Redesigning a minibinder against the tRNA deaminase TadA

The target was the tRNA(Arg) A34 adenosine deaminase TadA from Haladaptatus.

Target sequence: MPDLDSLDHGKYVQRAIALAREAGERGDGPYGSILVRNDEIIMEETNRENTDDDLALHPELTLARRAERELSPEACKETVMYTSTEPCPMCAGGIAIAGLGAVVYSVSGKRAAEEFGGAPGVPCDEIFERKACDIDVVGGILEADGLALHRDFR

Starting binder sequence: SVFRGQDFSDDLKEDVYEALYDEYVEDGEFNPDIDDIVDAVIDVFEDNGYDLDDYDKDIIDFGVLYALSDSNNYLEKFIKDLLDFAKLF

A model of the two together, with the target as the first chain:
Amino acid sequence: MPDLDSLDHGKYVQRAIALAREAGERGDGPYGSILVRNDEIIMEETNRENTDDDLALHPELTLARRAERELSPEACKETVMYTSTEPCPMCAGGIAIAGLGAVVYSVSGKRAAEEFGGAPGVPCDEIFERKACDIDVVGGILEADGLALHRDFR
Amino acid sequence: SVFRGQDFSDDLKEDVYEALYDEYVEDGEFNPDIDDIVDAVIDVFEDNGYDLDDYDKDIIDFGVLYALSDSNNYLEKFIKDLLDFAKLF
Repeated sequence: MPDLDSLDHGKYVQRAIALAREAGERGDGPYGSILVRNDEIIMEETNRENTDDDLALHPELTLARRAERELSPEACKETVMYTSTEPCPMCAGGIAIAGLGAVVYSVSGKRAAEEFGGAPGVPCDEIFERKACDIDVVGGILEADGLALHRDFR
Repeated sequence: SVFRGQDFSDDLKEDVYEALYDEYVEDGEFNPDIDDIVDAVIDVFEDNGYDLDDYDKDIIDFGVLYALSDSNNYLEKFIKDLLDFAKLF
């Protein structure tokens, strides 16, 4: 289990937002995620909105699948995902299957729905609780910056 | 998992549909109990020759949870979403 109190969440969420901005600037959805282990970025991904796989449009799921395939279960449990927007139920399922230790996000699904419309979907911490997953969740990091990102690419 | 990269047969898809339709579709709406439907899906996979371990069963459980959390309550879409999810892991 990662020691979240020892990590600079602002730094890492800022990187996820920067990746999300890169994706938005090239015409993809403005979503970005990173994996951090031992206070070091080990993987990064952006929204690709390509046609390889509709389910692979989300960077969270891409990173969860990659972690599941490339890391030991113990390494996955020491890994923190930082992401610009709260994982949707599909991505939360992938995070749980990979056995990641924590998720830290900027903009919640609820907050995004309040600002931009749509249904917020099931919160990711509710997904994790259903299976008694030991996954820590921290939201709202740099929320104003995350919301501004989404406004810029509406 | 035993699902990774599968191109699921039409027979499997039909068996899942048949297992769920009579018990969980009422008045054109698919509105199941989550825990019951996970068990039913697991049984159909095993009847179709899949040897599921606990990891595989967790994939089905999260896949069902995802497919039911989507905004669409139709059995055919549920099956598509579940199977598309399951083959990713």

All the structures and effects described here were predicted by computer, and none was measured in the laboratory.

The first variant changed the binder's isoleucine 59 to valine. The isoleucine, in helix 3, lay against target Ile97. Predicted binding was essentially unchanged, and the starting design remained the parent sequence. Valine still reached Ile97, suggesting that this contact could spare a carbon atom.

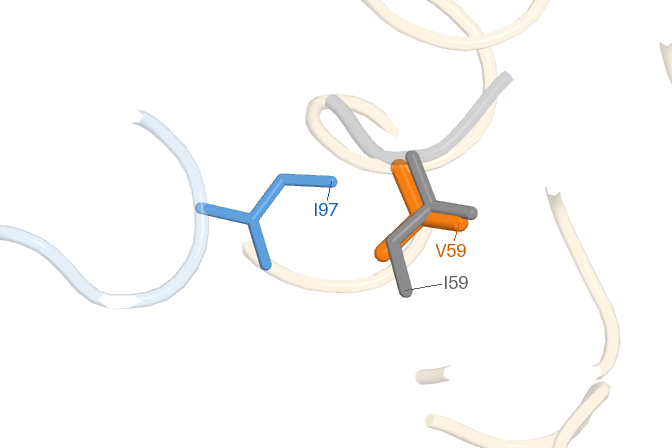
Isoleucine 59 to valine beside target Ile97, with the old side chain in gray, the new one in orange and the target in blue. Dashes in these pictures mark polar contacts in a single prediction; the text counts only contacts that most of the models share.

The next variant changed glycine 5 to aspartate in a loop and aspartate 81 to proline in helix 4. Neither old residue had a steady contact with the target. Predicted binding was stronger, and this became the parent sequence. Asp5 brushed target Arg69, while Pro81 made no lasting contact. A negative charge near the arginine may have helped, or proline may have stiffened the binder, but the edits were not tested separately.

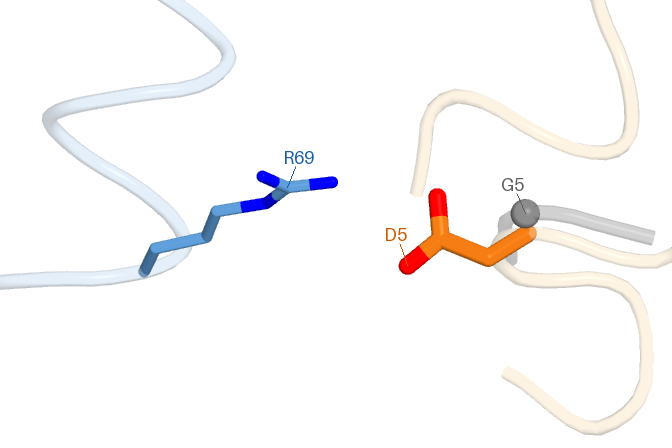
Glycine 5 to aspartate, with target Arg69.

Arginine 4 to tyrosine was then paired with phenylalanine 89 to leucine. The arginine formed a salt bridge with target Glu68 and lay against the like-charged Arg69. The phenylalanine, at the binder's C-terminus, nestled among target Leu61, Arg65, Glu68, Gly94 and Ile97. The pair weakened predicted binding. Tyr4 rested on target Arg65 but could not replace the salt bridge, and Leu89 only grazed the pocket. Lost charge pairing and poorer filling could each have contributed.

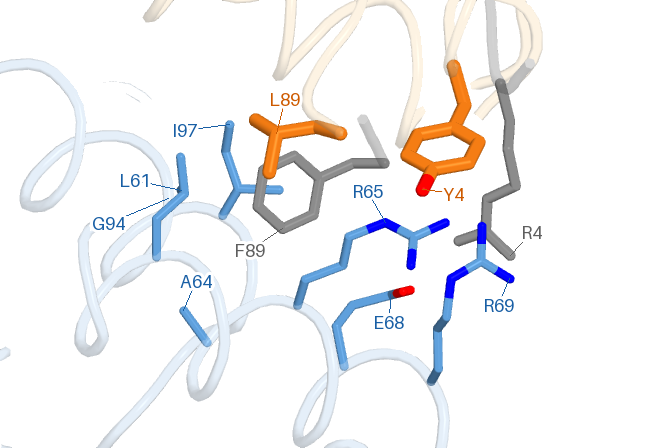
Phenylalanine 89 to leucine and arginine 4 to tyrosine, with target Leu61, Arg65, Glu68, Arg69 and Ile97.

Another variant changed aspartate 58 to glutamate and leucine 88 to glutamate. The aspartate, in helix 3, paired with target Lys131. The leucine, in helix 4, touched target Leu61 and Arg65, and its backbone hydrogen-bonded to Arg65 and Arg69. Predicted binding was much weaker. The binder shifted, Glu58 hardly reached Lys131, and binder Arg4 and Tyr55 lost their bonds to target Glu68. Glu88 gained a salt bridge with Arg69, which apparently could not make up for these losses.

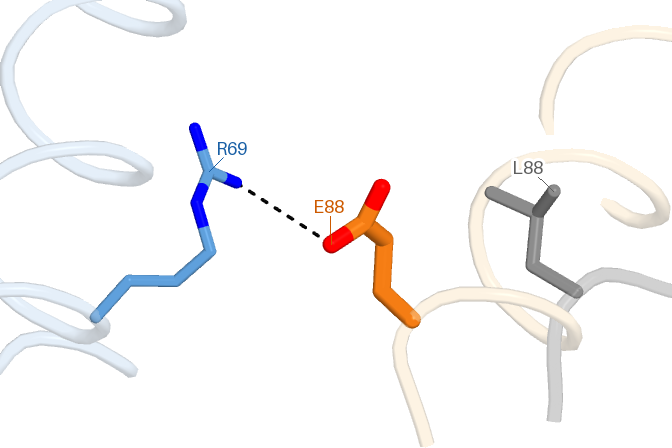
Leucine 88 to glutamate beside target Arg69, with the old binder laid onto the new pose.

Serine 71 to proline altered a binder loop residue with no steady target contact. Predicted binding weakened. Proline made no contact either, and binder Tyr66 and Ser69 actually gained contact with target Pro89, so the interface did not explain the result. The rigid ring may have suited the loop poorly.

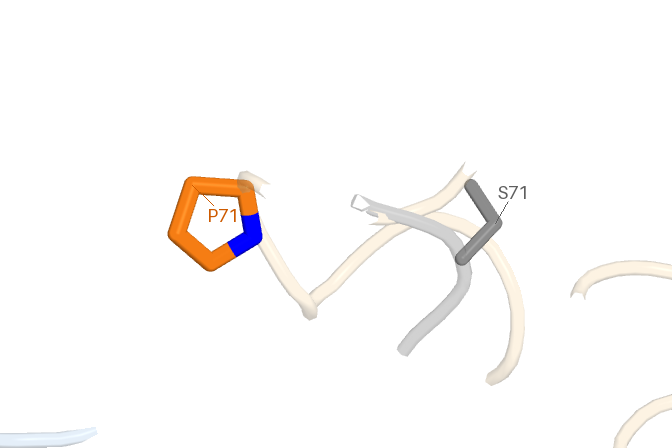
Serine 71 to proline, with the old binder laid onto the new pose and no target residue close enough to draw.

Aspartate 35 to leucine replaced a helix 2 residue that formed a salt bridge with target Arg130. This variant was predicted to bind far more weakly. Leucine found no partner, and the bridges from binder Asp58 to target Lys131 and binder Asp61 to Arg130 also disappeared. Asp35 probably anchored a wider network of charge pairs.

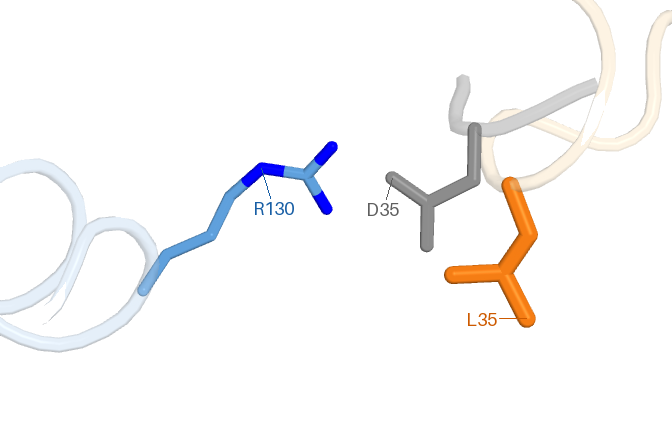
Aspartate 35 to leucine, with target Arg130.

Arginine 4 to tyrosine was next combined with phenylalanine 62 to asparagine. The arginine paired with target Glu68, while the phenylalanine, in helix 3, sat against target Gly93, Ala96, Ile97, Ile127 and Lys131. Predicted binding was much weaker, and the binder could not be placed with confidence. A small polar amide was probably a poor substitute for a ring on this largely nonpolar surface, although the edit at position 4 may have shared the blame.

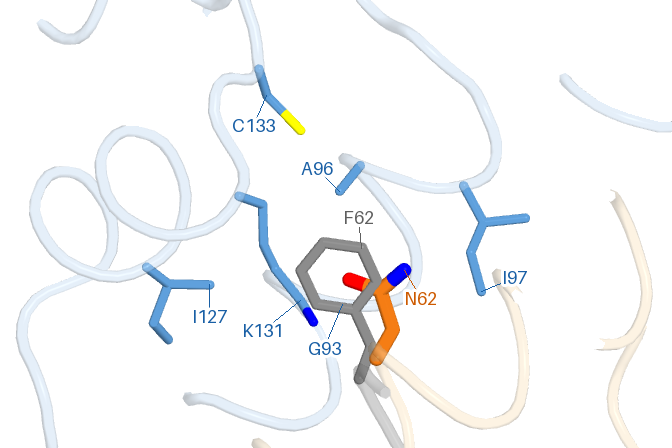
Phenylalanine 62 to asparagine, with target Gly93, Ala96, Ile97, Ile127 and Lys131.

A further variant changed aspartate 35 to glutamate and phenylalanine 89 to asparagine. The old residues bridged to target Arg130 and filled the pocket by target Leu61 and Ile97, respectively. Predicted binding fell sharply, and no reliable arrangement of the complex emerged. Since glutamate kept the charge, loss of the ring was the likelier cause, though the longer acid might also have fitted badly.

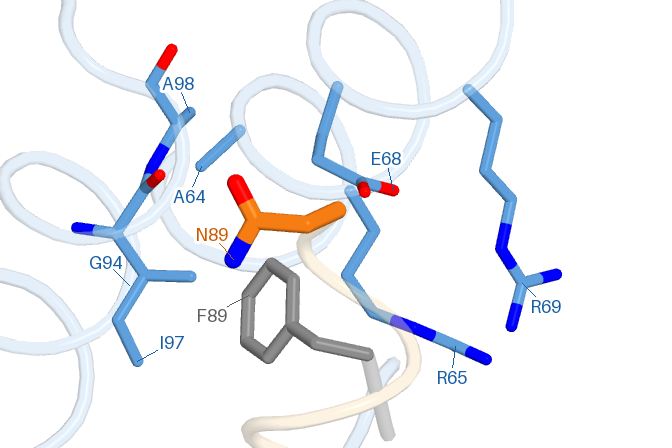
Phenylalanine 89 to asparagine, laid onto the earlier design's pose, with target Arg65, Glu68, Gly94 and Ile97.

In helix 3, leucine 65 to arginine was tried with serine 69 to alanine. The leucine touched target Ile127, and the serine just reached target Pro89. The result was much weaker predicted binding. Ala69 had no steady contact, and the binder's new arginine lay near target Arg130, which lost its contacts with binder Ile34, Asp35 and Asp61. Repulsion between the arginines was a plausible cause.

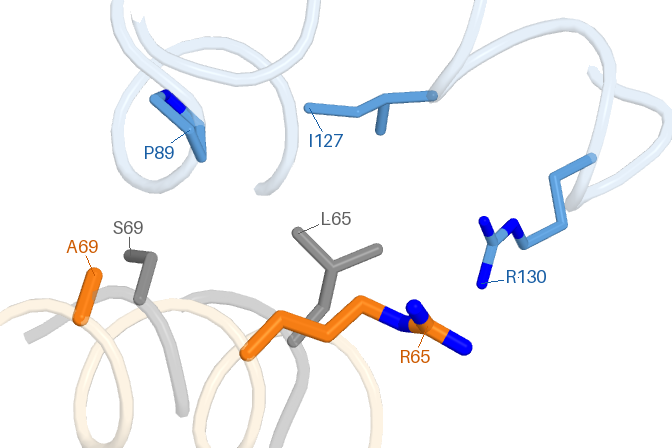
Leucine 65 to arginine and serine 69 to alanine, with target Pro89, Ile127 and Arg130.

Alanine 67 to valine affected a helix 3 position with no steady target contact. Predicted binding strengthened, and the variant became the parent sequence. Valine made no contact itself, but binder Leu65 now lay against target Arg130 and binder Ser69 against target Pro89. The larger side chain may have helped seat the helix through packing within the binder.

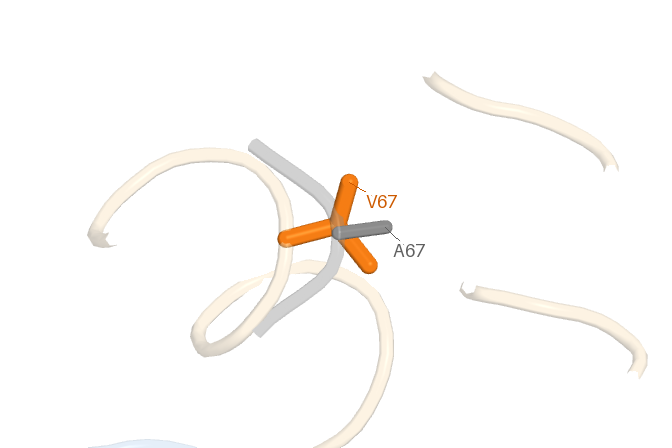
Alanine 67 to valine, with no target residue close enough to draw.

Serine 71 to proline was tried on this new parent, where the serine still had no steady partner on the target. Predicted binding was far weaker. Proline only skimmed target Ala119, again pointing to the loop's backbone as the likely difficulty.

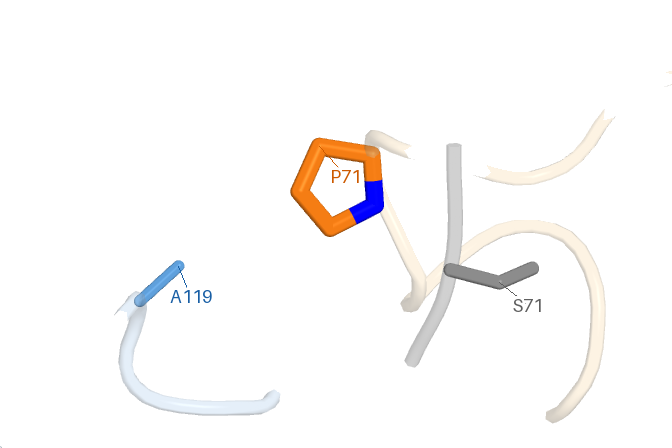
Serine 71 to proline beside target Ala119, with the old binder laid onto the new pose.

Aspartate 70 to phenylalanine replaced a helix 3 residue that also lacked a steady target contact. The edit greatly weakened predicted binding. The ring gained no contact, and nothing at the interface accounted for the loss.

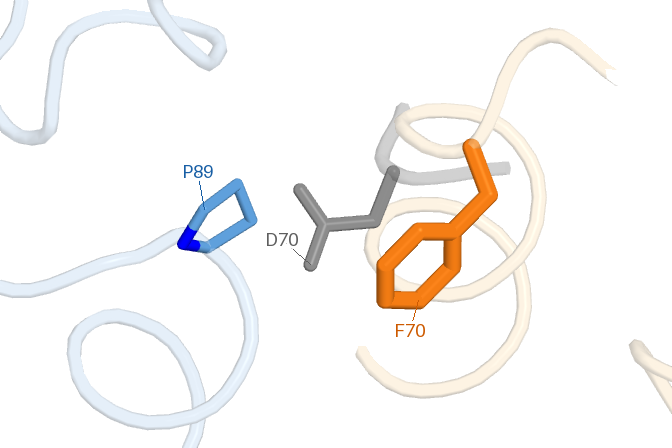
Aspartate 70 to phenylalanine, with target Pro89.

Leucine 75 to serine was then combined with phenylalanine 89 to tryptophan. The leucine, in helix 4, had no steady target contact, whereas the phenylalanine touched target Leu61, Arg65, Gly94 and Ile97. Predicted binding was much weaker. Tryptophan kept those contacts and added target Ala64 and Glu68, but binder Leu65 lost target Ile127. Because the larger ring seemed to fit, the serine may have been responsible, perhaps by loosening the binder's core.

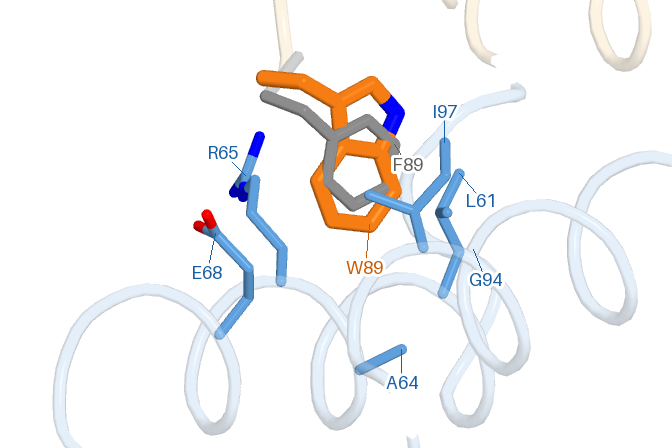
Phenylalanine 89 to tryptophan, with target Leu61, Ala64, Arg65, Glu68, Gly94 and Ile97.

Serine 69 to threonine was paired with serine 71 to proline. Binder Ser69 touched target Pro89 and Val122, while Ser71 had no steady contact. Much weaker binding was predicted. Thr69 kept only Val122, and Pro71 settled against target Ala119 and Gly121. Proline here had now accompanied a loss every time, making it the main suspect despite its new contacts.

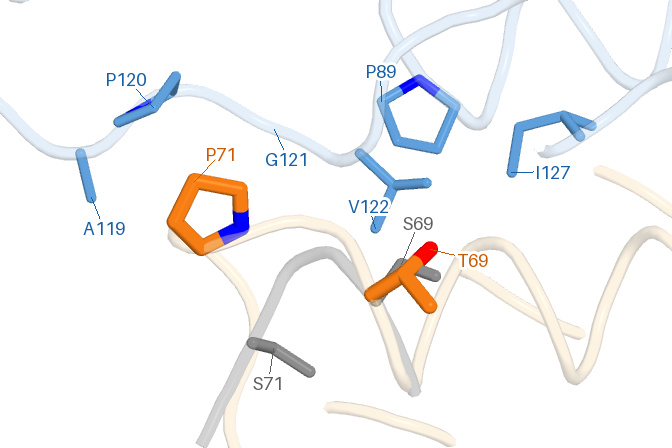
Serine 69 to threonine and serine 71 to proline, with target Pro89, Ala119, Gly121 and Val122.

Another variant changed tyrosine 55 to arginine and phenylalanine 89 to tryptophan. The tyrosine, in helix 3, hydrogen-bonded to target Glu68 and touched Ile97, and the phenylalanine occupied its pocket by target Leu61 and Gly94. Predicted binding was stronger, and both edits entered the parent sequence. Arg55 formed a salt bridge with Glu68, Trp89 again extended to target Ala64 and Glu68, and binder Leu88 regained contact with target Leu55. Charge pairing and a fuller pocket could both have helped. The result also strengthened the suspicion that Ser75 had caused the earlier loss with tryptophan.

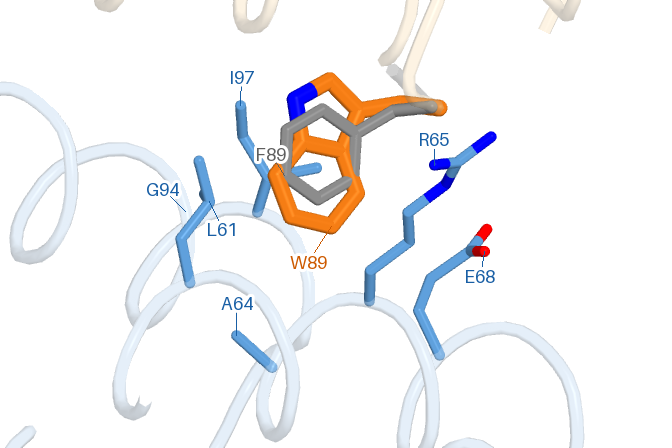
Phenylalanine 89 to tryptophan, with target Leu61, Ala64, Arg65, Glu68, Gly94 and Ile97.

Isoleucine 34 to valine was tested with phenylalanine 62 to tyrosine. The isoleucine, in helix 2, rested on target Arg130, and the phenylalanine covered the patch around target Ala96 and Ile127. Predicted binding stayed about level, and the parent sequence was retained. Both new residues kept the old contacts, probably because they preserved a branched side chain and an aromatic ring.

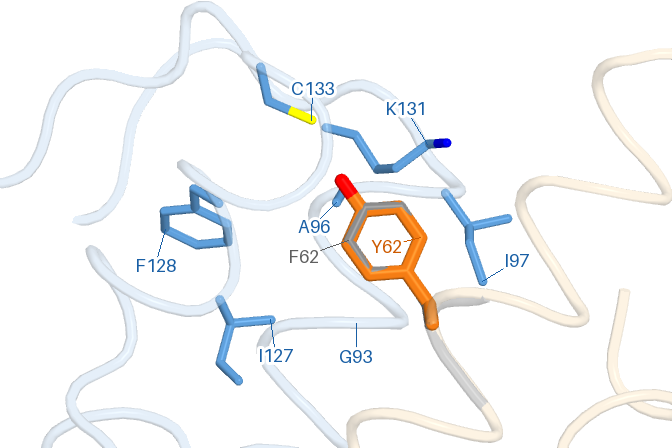
Phenylalanine 62 to tyrosine, with target Gly93, Ala96, Ile97, Ile127 and Lys131.

Tyrosine 66 to methionine replaced a helix 3 ring that lay on target Met90. Predicted binding was weaker. Methionine touched both Met90 and target Pro89, although binder Leu88 lost target Leu55. A flexible chain may have supported the interface less well than a rigid ring.

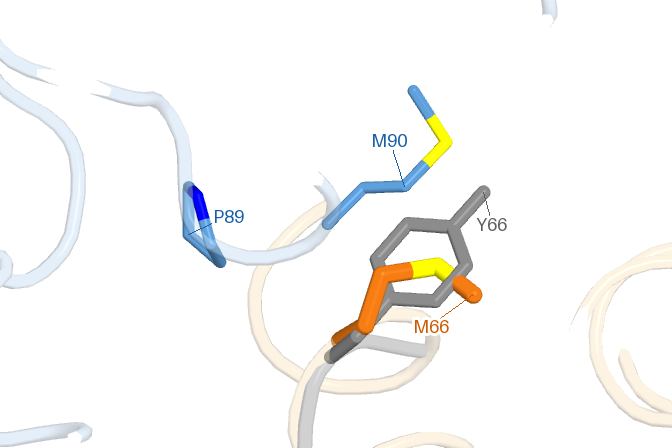
Tyrosine 66 to methionine, with target Pro89 and Met90.

The best design therefore carried glycine 5 to aspartate, tyrosine 55 to arginine, alanine 67 to valine, aspartate 81 to proline and phenylalanine 89 to tryptophan. Its predicted binding was much stronger than that of the starting design, and its interface was modelled with confidence.

Final binder sequence: SVFRDQDFSDDLKEDVYEALYDEYVEDGEFNPDIDDIVDAVIDVFEDNGYDLDDRDKDIIDFGVLYVLSDSNNYLEKFIKPLLDFAKLW

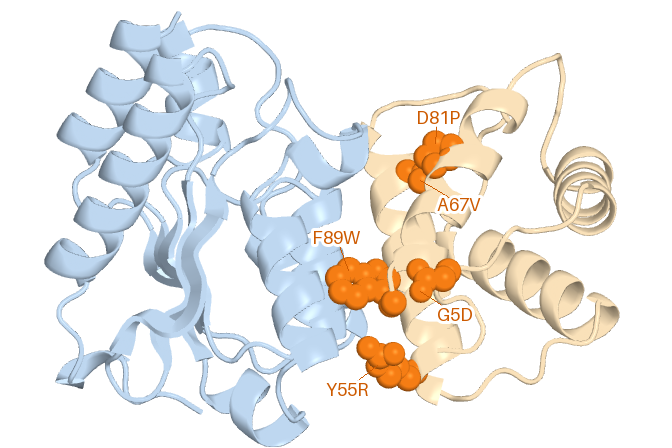
The final complex, with the target in pale blue, the binder in pale orange and the side chains that differ from the start as orange spheres.

Against this target, the predictions favored aromatic side chains on the nonpolar surface running from target Leu61 across Met90 and Ile97 to Ile127. These were phenylalanine or tyrosine at binder position 62, tyrosine at 66 and a large ring at 89, accompanied by the unedited Phe85. Leucines at binder positions 65 and 88 added packing, valine sufficed at 34 and 59, and valine at 67 appeared to help indirectly.

Around this center, the predictions favored complementary charges. Binder Asp35, Asp58 and Asp61 faced target Arg130 and Lys131, binder Arg4 and Arg55 paired with target Glu68, and binder Asp5 ultimately bridged to target Arg65 and Arg69. They disfavored removing the acid at binder position 35, placing proline at 71 or putting phenylalanine at 70. Variants with a positive charge beside target Arg130, smaller side chains at binder positions 62 or 89, glutamates at 58 and 88, or serine at 75 also fared poorly, although those edits were seen only in pairs.